# Fitting a two-helix minibinder to a Bacillota nucleotidyltransferase domain

This site posed a mixed chemical problem. Carboxylates, which are costly to bury without a partner, lay between exposed aromatic and aliphatic patches, so a binder had to place charge and grease close together. The target was a nucleotidyltransferase domain-containing protein from a Bacillota bacterium, and the binder was a 63-residue miniprotein with two helices.

Target sequence: MISLRDRVIRRISITLDKELIKVKIAQTLALKPDIRLAYLFGSQAKNTAGVLSDIDVAVFFAETAECAKENIYGYEYDLALELEKALEAGPVDLVVLNKAPIFLRFQVLKGGELVLCRSERERVRFHEETIRLYLDFLPFREIQNSYLKKRIAEGVFGR

Starting binder: NELLEEYSMTREKIKVASFKLQEAEEEAEENGGTKELQEYIEYLKDKISRLEAAREKVKRRLQ

Modelled complex:
């Protein structure tokens, strides 16, 4: 639950400049060595954000990182809160790319804006792996799209 | 199209959060639900609620 102070911060940040958002995310995450890549994505990256839209941030951890320590349940929440405080805006919707479904990983890569990159080699490896996995996924994606179109059409009167 | 991709992306985020919520609730049943676990559960519920609202907003724009 967002505190009253956080709600005031959100109101003030209605028109935050995207470049400022990216810098603040990068500065905050730069303090966390296990986070190797980060992206701003979703509505903020596409300029489709409304006044109270979430700020979508994706992070990629070092493959040797132990994200699953005893506090794993709270880690995602704690990180999102830290970003909200730094941005004076929110909510932040955090995605961990290491275990995200391939469609989501690919969408972040395709439509996201890189805000932190500790190693170009790691970025390229992540990029190549994501594309390879996505290509294996494509046949199932066509089936999924057909189903989604049907569900959306069910809500459209006067087809 | 961009709206259909946004709809699909939102659906995937809901699936991920829902799976995590199910796991967290099962853990709470087994171990009695620590304060930290309960806060995480509430965070996930709030996130899912916001994502569902976002999904419906995109769906209306697709119509």
């Amino acid at each position: 639950m967002i505190s009253l102070r956080d709600r005031v911060i959100r109101r003030i940040s209605i028109t935050l400049d995207k470049e400022l958002i990216k810098v603040k995310i990068a500065q905050t995450l730069a303090l966390k060595p296990d986070i190797r890549l980060a992206y701003l994505f979703g509505s903020q990256a596409k300029n489709t954000a409304g006044v109270l839209s979430d700020i979508d941030v994706a992070v990629f951890f070092a493959e040797t990182a132990e994200c699953a320590k005893e506090n794993i349940y709270g880690y995602e929440y704690d990180l999102a809160l830290e970003l909200e405080k730094a941005l004076e805006a929110g909510p932040v919707d955090l995605v961990v790319l290491n275990k995200a479904p391939i469609f989501l990983r690919f969408q972040v890569l395709k439509g996201g804006e890189l805000v932190l990159c500790r190693s170009e080699r790691e970025r390229v490896r992540f990029h190549e792996e994501t594309i390879r996995l996505y290509l294996d996924f494509l046949p199932f994606r066509e089936i999924q799209n057909s189903y989604l179109k049907k569900r959306i059409a069910e809500g459209v009167f006067g087809r | 199209n961009e709206l259909l991709e946004e709809y699909s992306m939102t659906r995937e985020k809901i699936k991920v959060a829902s799976f995590k919520l199910q796991e967290a609730e099962e853990e709470a049943e087994e171990n009695g639900g620590t304060k930290e676990l309960q806060e995480y559960i509430e965070y996930l519920k709030d996130k899912i609620s916001r994502l569902e609202a976002a999904r419906e907003k995109v769906k209306r724009r697709l119509q």

Every structure and binding verdict here came from prediction, and none was measured. Each design was made from the best one so far, called the parent, and compared with it. All swaps were in the binder.

## Helix 1 and the target's tyrosine patch

The first design was E12D+K15E, on helix 1. Binder E12 lay against target F103, while K15 had no lasting contact. After these swaps, predicted affinity was about the same, and the parent stayed. The shorter D12 only grazed target P101, F103 and L104, and E15 found no partner. An acid of either length probably offered little to that nonpolar patch.

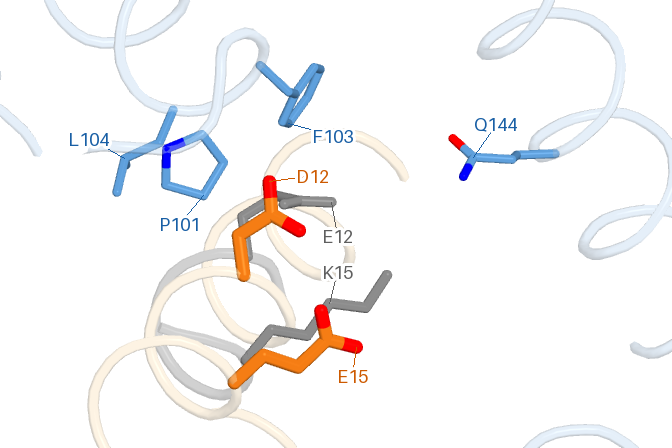
E12D+K15E near target P101, F103 and L104, with old side chains in gray, new ones in orange and target residues in blue. Throughout, dashed lines are the polar contacts of just the one model drawn; the text goes by what most predictions agree on, which may be fewer bonds.

In E27R+L37F+Y40R+Q63E, the first three positions all rested on target Y73, and the terminal Q63 touched target V156. With these introduced, the prediction was looser binding. All three replacements still met Y73, but E63 let go, and binder K47 lost its salt bridge to target E76 and its hydrogen bond to the L94 backbone. Those polar losses may have been the cost.

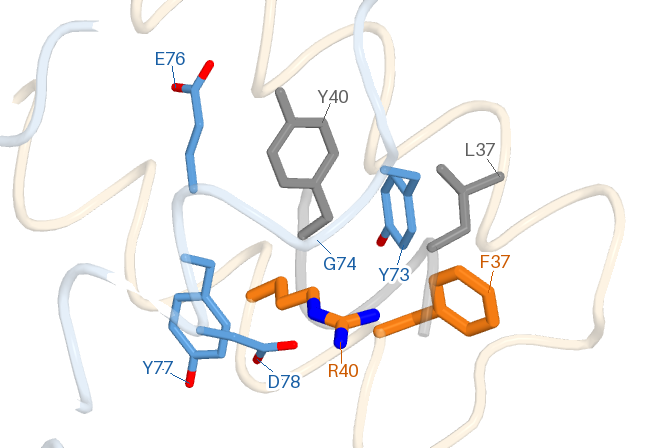
Y40R and L37F beside target Y73, E76 and Y77.

E5L+M9I+Y40T+Y43Q involved both helices. Binder E5 paired with target K110, M9 lay on target F41, L104 and Q107, and the two tyrosines covered target Y73, E76 and Y77. The set seemed to diminish predicted affinity sharply. No reliable bound arrangement emerged, so there were no new contacts to read. Removing a charge pair and two rings at once may have been too much.

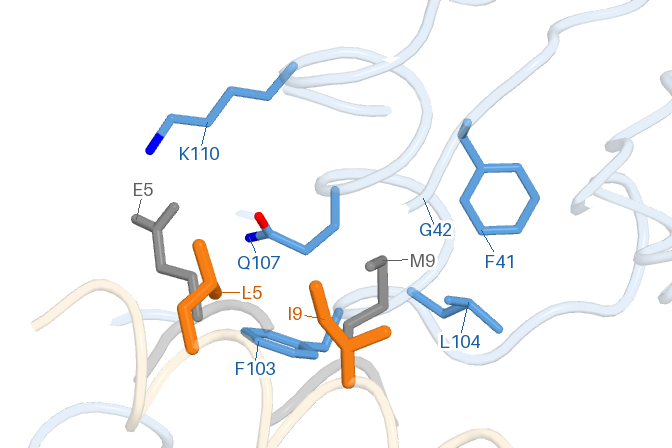
M9I and E5L with target F41, L104, Q107 and K110.

## Around the target's aspartates and F103

M9A+R11D+K13R+K20L came next. Besides the M9 contacts, binder R11 leaned on target L148, K13 bridged target D56 and D93 while touching L104, and K20 paired with target E76. After the swaps, computed affinity was far lower. R13 kept both bridges, but A9 reached only Q107, D11 made no stable contact, and L20 moved to target N71. Stripping two positive charges from a binder facing so many acids was one plausible cause.

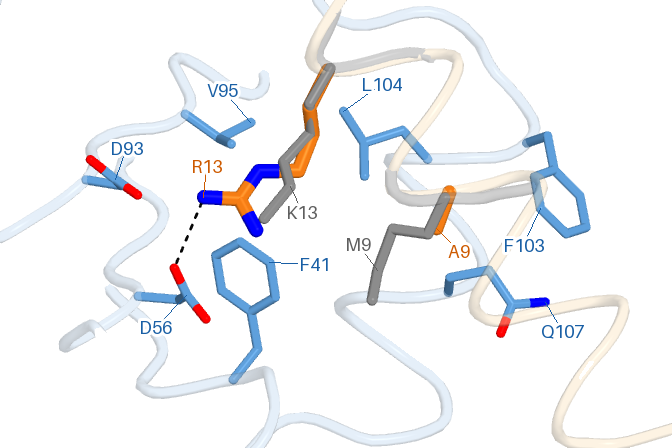
K13R and M9A with target F41, D56, D93 and L104.

S8V+E12L changed two residues that sat on target F103, with S8 also hydrogen-bonding to target R141. Introducing them gave looser predicted binding. V8 and L12 both stayed on the ring, but the hydrogen bond went, as did the contact between binder R11 and target L148. The extra nonpolar surface apparently did not repay those losses in this parent.

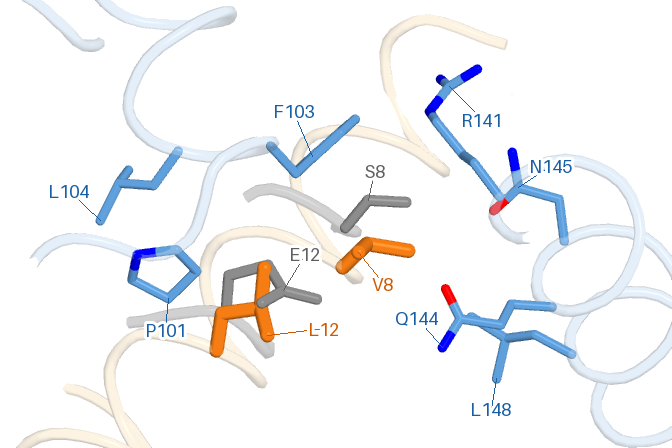
S8V+E12L around target F103, R141 and L148.

E5Q+L37M+R50N+Q63L replaced the binder's partners for target K110, Y73, D54 and V156, respectively. R50, on helix 2, also lay against target P91. The combination seemed to diminish modelled affinity, and the binder shifted position. M37 kept Y73, but Q5 only brushed target Q107, and N50 and L63 held nothing. Neutral amides cannot form salt bridges, which may explain the drop.

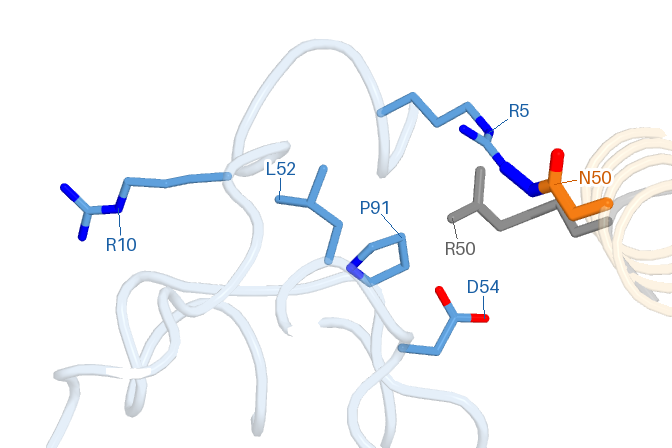
R50N beside target D54 and P91.

E12L+K13Q changed the binder's glutamate on target F103 and its lysine between target D56 and D93. After this pair, predicted affinity was much lower. L12 stayed on F103 and Q13 on target L104, but both bridges vanished, and binder K47 lost its own bridge to D93. Since the earlier design containing E12L had fallen less, the missing charge at 13 was the likelier culprit.

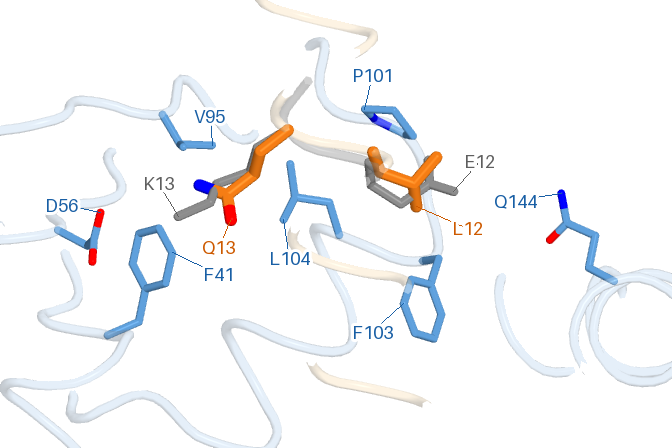
K13Q and E12L with target D56, F103 and L104.

E12H+K13R+K47R+L51M revisited those positions and added two on helix 2. There, binder K47 bridged target E76 and D93 and bonded to the L94 backbone, while L51 skimmed D93. With these in place, the model gave looser binding. H12 lay on target P101 and F103, R13 held both aspartates, and M51 had no stable partner. R47 kept D93 and L94 but missed E76, perhaps because its broad head fitted less well than lysine.

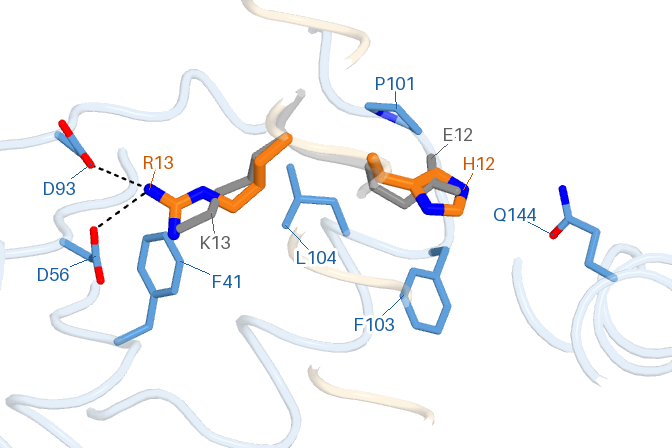
K13R and E12H with target D56, D93, P101 and F103.

L4V+K20H+Y40W+Q63F altered the binder residues touching target K149, E76, Y73 and V156, in that order. It seemed to cut predicted affinity severely. W40 spread over target Y73, E76 and Y77, and F63 found target G155, but V4 hardly reached the target and H20 lost the salt bridge. Binder K13 also lost D93. A bigger ring apparently could not offset a smaller hydrophobe and weaker charge pairing.

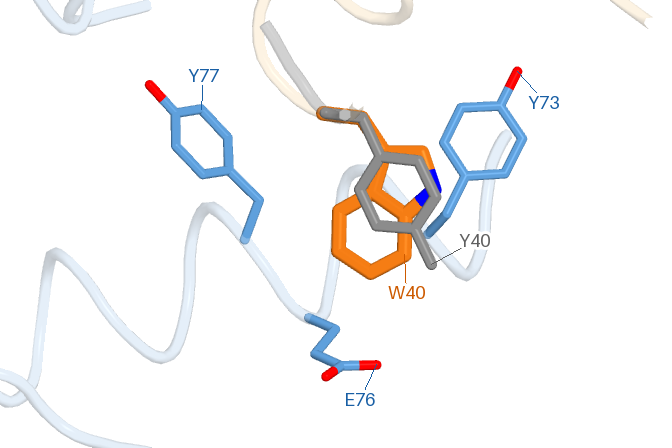
Y40W over target Y73, E76 and Y77.

L4F+K13R changed the binder's leucine on target K149 and its lysine at target D56 and D93. After these swaps, predicted affinity was higher, and this design became the parent. F4 spanned target N145, L148, K149 and I152, while R13 kept both bridges and lay on target F41 and L104. The ring probably covered that target helix better than leucine had. K13R had also appeared in two weaker designs, and neither swap was tried alone.

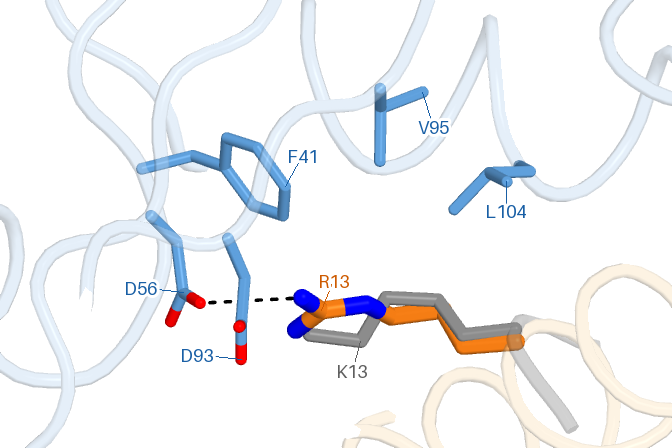
K13R among target F41, D56, D93 and L104.

## Helix 2 and the start of helix 1

Y7V+Y40V+Y43M+R60L took out three binder tyrosines. Y7 lay on target L148 and I152, Y40 on target Y73, and Y43 on target E76, Y77 and A80, while R60 had no regular partner. Introducing the set gave much looser predicted binding. V7 and L60 made no lasting contact, V40 touched Y73 and Y77, and M43 kept only Y77. Binder K47 lost E76 and L94, suggesting that the rings helped seat their polar neighbor.

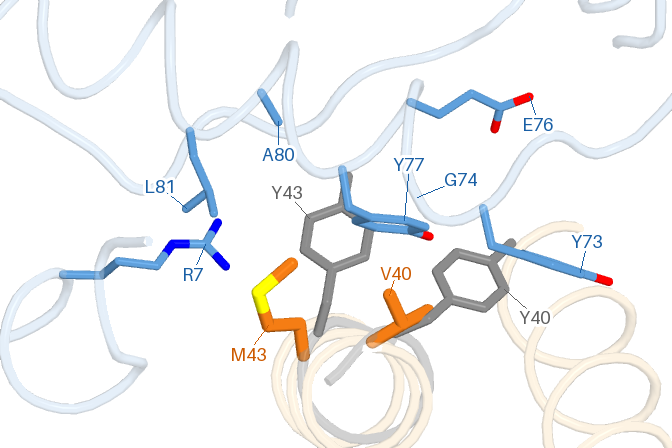
Y43M and Y40V against target Y73, E76, Y77 and A80.

In E5D+M9A+E12L+E36H, binder E5 had touched target Q107 and paired with K110, and M9 had covered target F41, L104 and Q107. E12 had grazed target P101 and F103, and E36 had been free. The swaps seemed to enhance predicted affinity, and all were carried forward.

D5 bridged target K110 and R141, L12 settled on P101 and F103, and H36 lay on target G74 and hydrogen-bonded to D78. A9 made only glancing contact. Replacing an acid near D78 with a hydrogen-bond donor made chemical sense. M9A and E12L had both featured in weaker designs, so their value may have depended on the accompanying swaps.

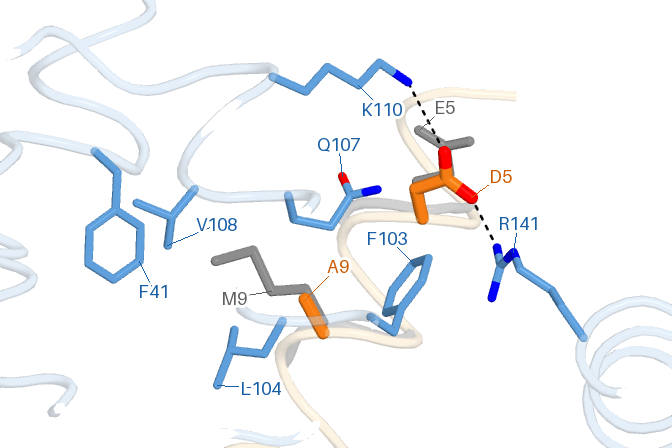
E5D and M9A with target F103, Q107, K110 and R141.

F4L+E39L+R50I+L62A removed the binder's ring on target N145, L148, K149 and I152, its hydrogen bond to target Y77, its bridges to target D54 and D93, and a light touch on I152. Afterward, computed affinity was far lower, and the binder could not be placed reliably. Isoleucine beside two aspartates looked like a poor match, though the blame could not be divided.

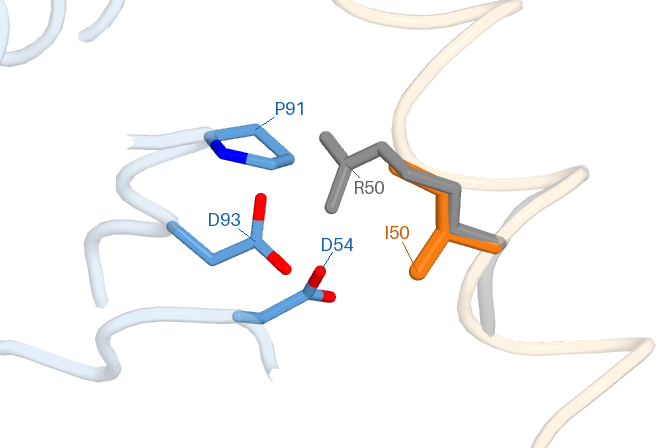
R50I near target D54, P91 and D93, with the variant overlaid on the parent's pose.

Y7F+K59A changed two binder residues that had no persistent contact in this parent. With both introduced, predicted binding held about steady, and the parent was kept. F7 reached target I152 and F157, and A59 also met F157. These nonpolar contacts at the edge apparently added little.

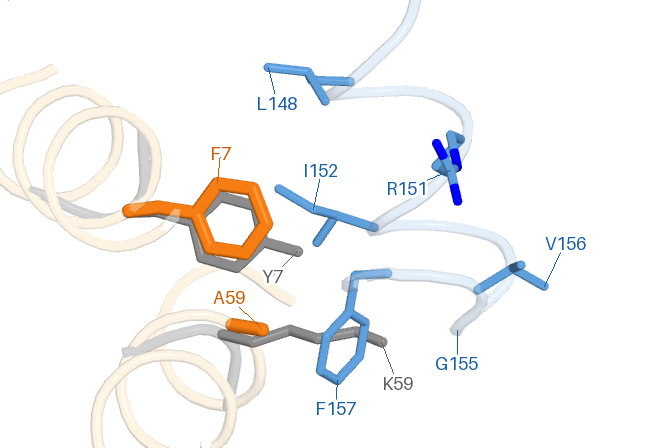
Y7F+K59A near target I152 and F157.

F4H+E6I+E27A+L62I changed the same ring at binder position 4, along with E6, which paired with target K46. E27 lay on target Y73, and L62 brushed target I152. The set seemed to leave predicted affinity roughly intact and was not adopted. However, the binder docked differently, with I6 on target L81 and the other three out of steady contact. The tie therefore said little about the original pose.

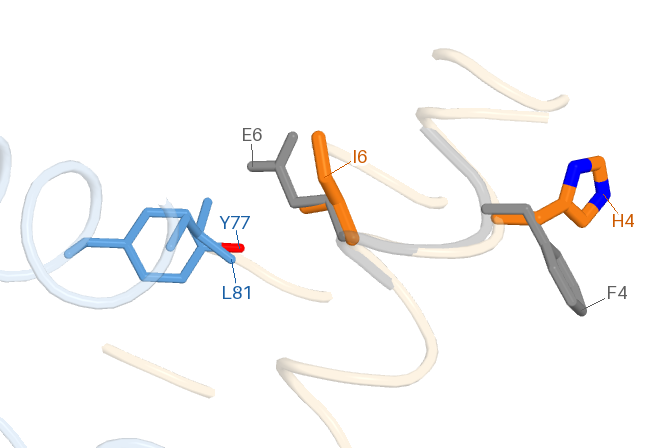
F4H and E6I with target Y77 and L81, the old binder overlaid on the new pose.

## The polar rim and the central face of helix 1

D5N+H36N+E39I+R50K altered four polar contacts. Binder D5 bridged target K110 and R141, H36 bonded to target D78, E39 bonded to target Y77, and R50 bridged target D54 and D93. After the swaps, predicted affinity was much lower, with no trustworthy pose. Although K50 kept its charge, N5 and I39 did not, and several small mismatches may have added up.

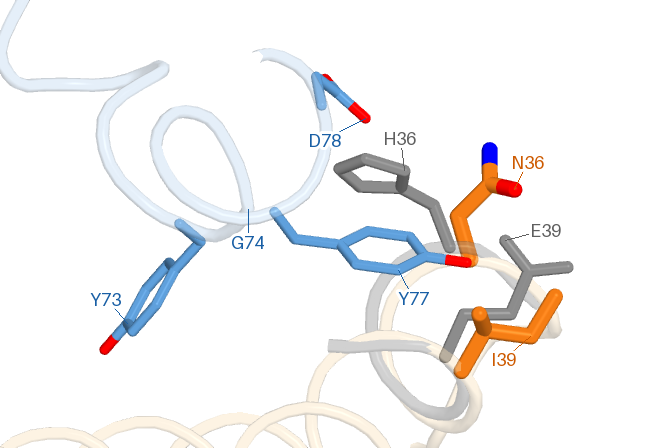
H36N and E39I by target Y77 and D78, with the variant superposed on the parent's pose.

In V16I+A24Y+L62F+Q63N, binder V16 had rested on target P101, A24 had skimmed target Y73, and the last two had brushed the area of target I152. Introducing them gave far looser modelled binding and no dependable complex. Three side chains grew, so crowding was possible, but there were no contacts to confirm it.

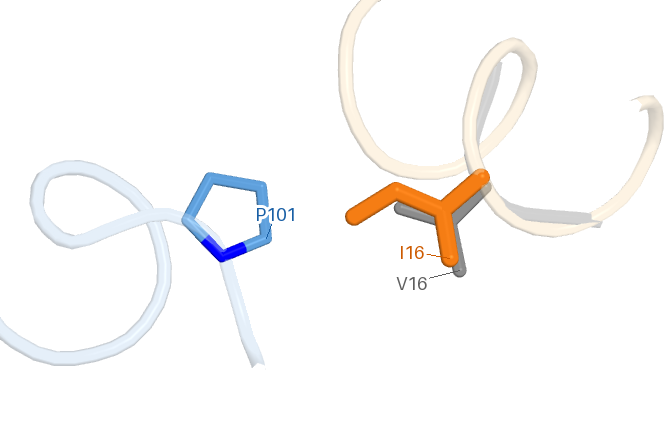
V16I beside target P101, with the variant placed on the parent's pose.

S8V+K15Q+A17S+F19G lay wholly on helix 1, and of these binder residues only S8 held a contact, with target F103. The swaps seemed to enhance predicted affinity, making this the parent. V8 stayed on F103, and the others remained without partners. Unlike in the earlier S8V design, serine had no hydrogen bond to lose, which may have mattered. The contacts did not otherwise explain the gain.

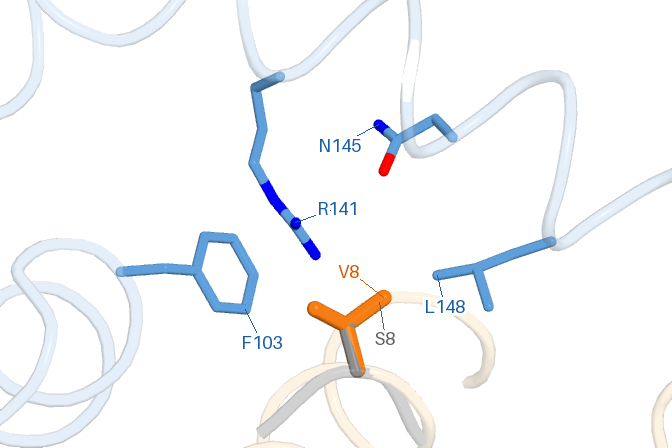
S8V next to target F103, R141 and L148.

In F4L+D5E+A9R+L37I, binder F4 had covered target N145, L148, K149 and I152, and D5 had touched target F103 and paired with K110. A9 had grazed target F103, L104 and Q107, and L37 had grazed Y73. After the swaps, predicted affinity was far lower. E5 kept K110 and added R141, and I37 changed little, but L4 lost I152. R9 bonded to Q107 yet sat near target K46, which lost its bridge to binder E6. Charge repulsion and the missing ring were the likely costs.

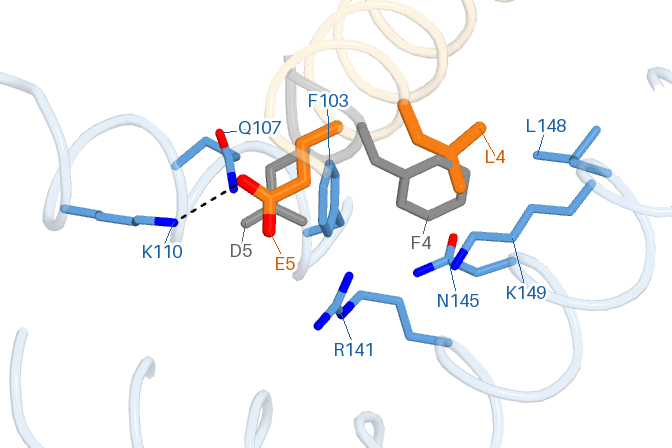
F4L and D5E with target F103, K110, L148 and K149.

## The interface as a whole

The best design combined L4F+K13R, E5D+M9A+E12L+E36H and S8V+K15Q+A17S+F19G. It was predicted to bind far better than the start, with a confidently modelled interface.

Final binder: NELFDEYVATRLRIQVSSGKLQEAEEEAEENGGTKHLQEYIEYLKDKISRLEAAREKVKRRLQ

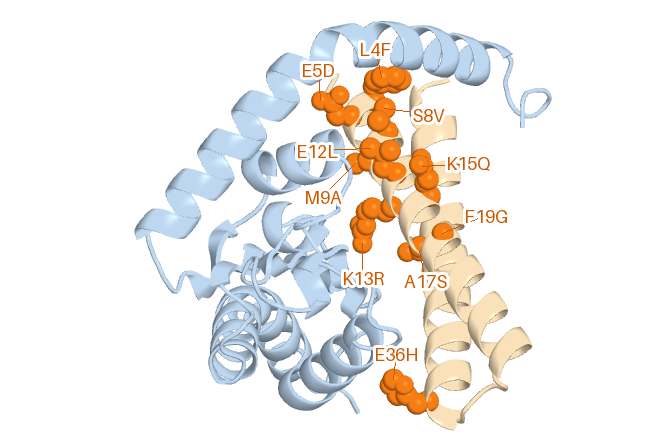
The final complex, with the target in pale blue, the binder in pale orange and side chains that differ from the start as orange spheres.

Since swaps always came in groups, these preferences were inferred from patterns. The predictions favored positive charge facing the target's acids: binder R13 at D56 and D93, R50 at D54 and D93, and K20 and K47 at E76. Binder acids D5 and E6 met target K110 and K46.

Around those pairs, the predictions favored nonpolar cover. Binder F4 lay along the target helix from N145 to I152, and V8, L12 and V16 covered target F103 and P101. On helix 2, Y40 and Y43 covered the target's Y73 and Y77 patch, flanked by hydrogen bonds from H36 to target D78 and from E39 to Y77.

The changes to avoid, by these predictions, were neutral residues at binder positions 5, 13, 20 and 50, replacements for the tyrosines at 40 and 43, a smaller aliphatic residue at 4, and a positive charge at 9 beside target K46.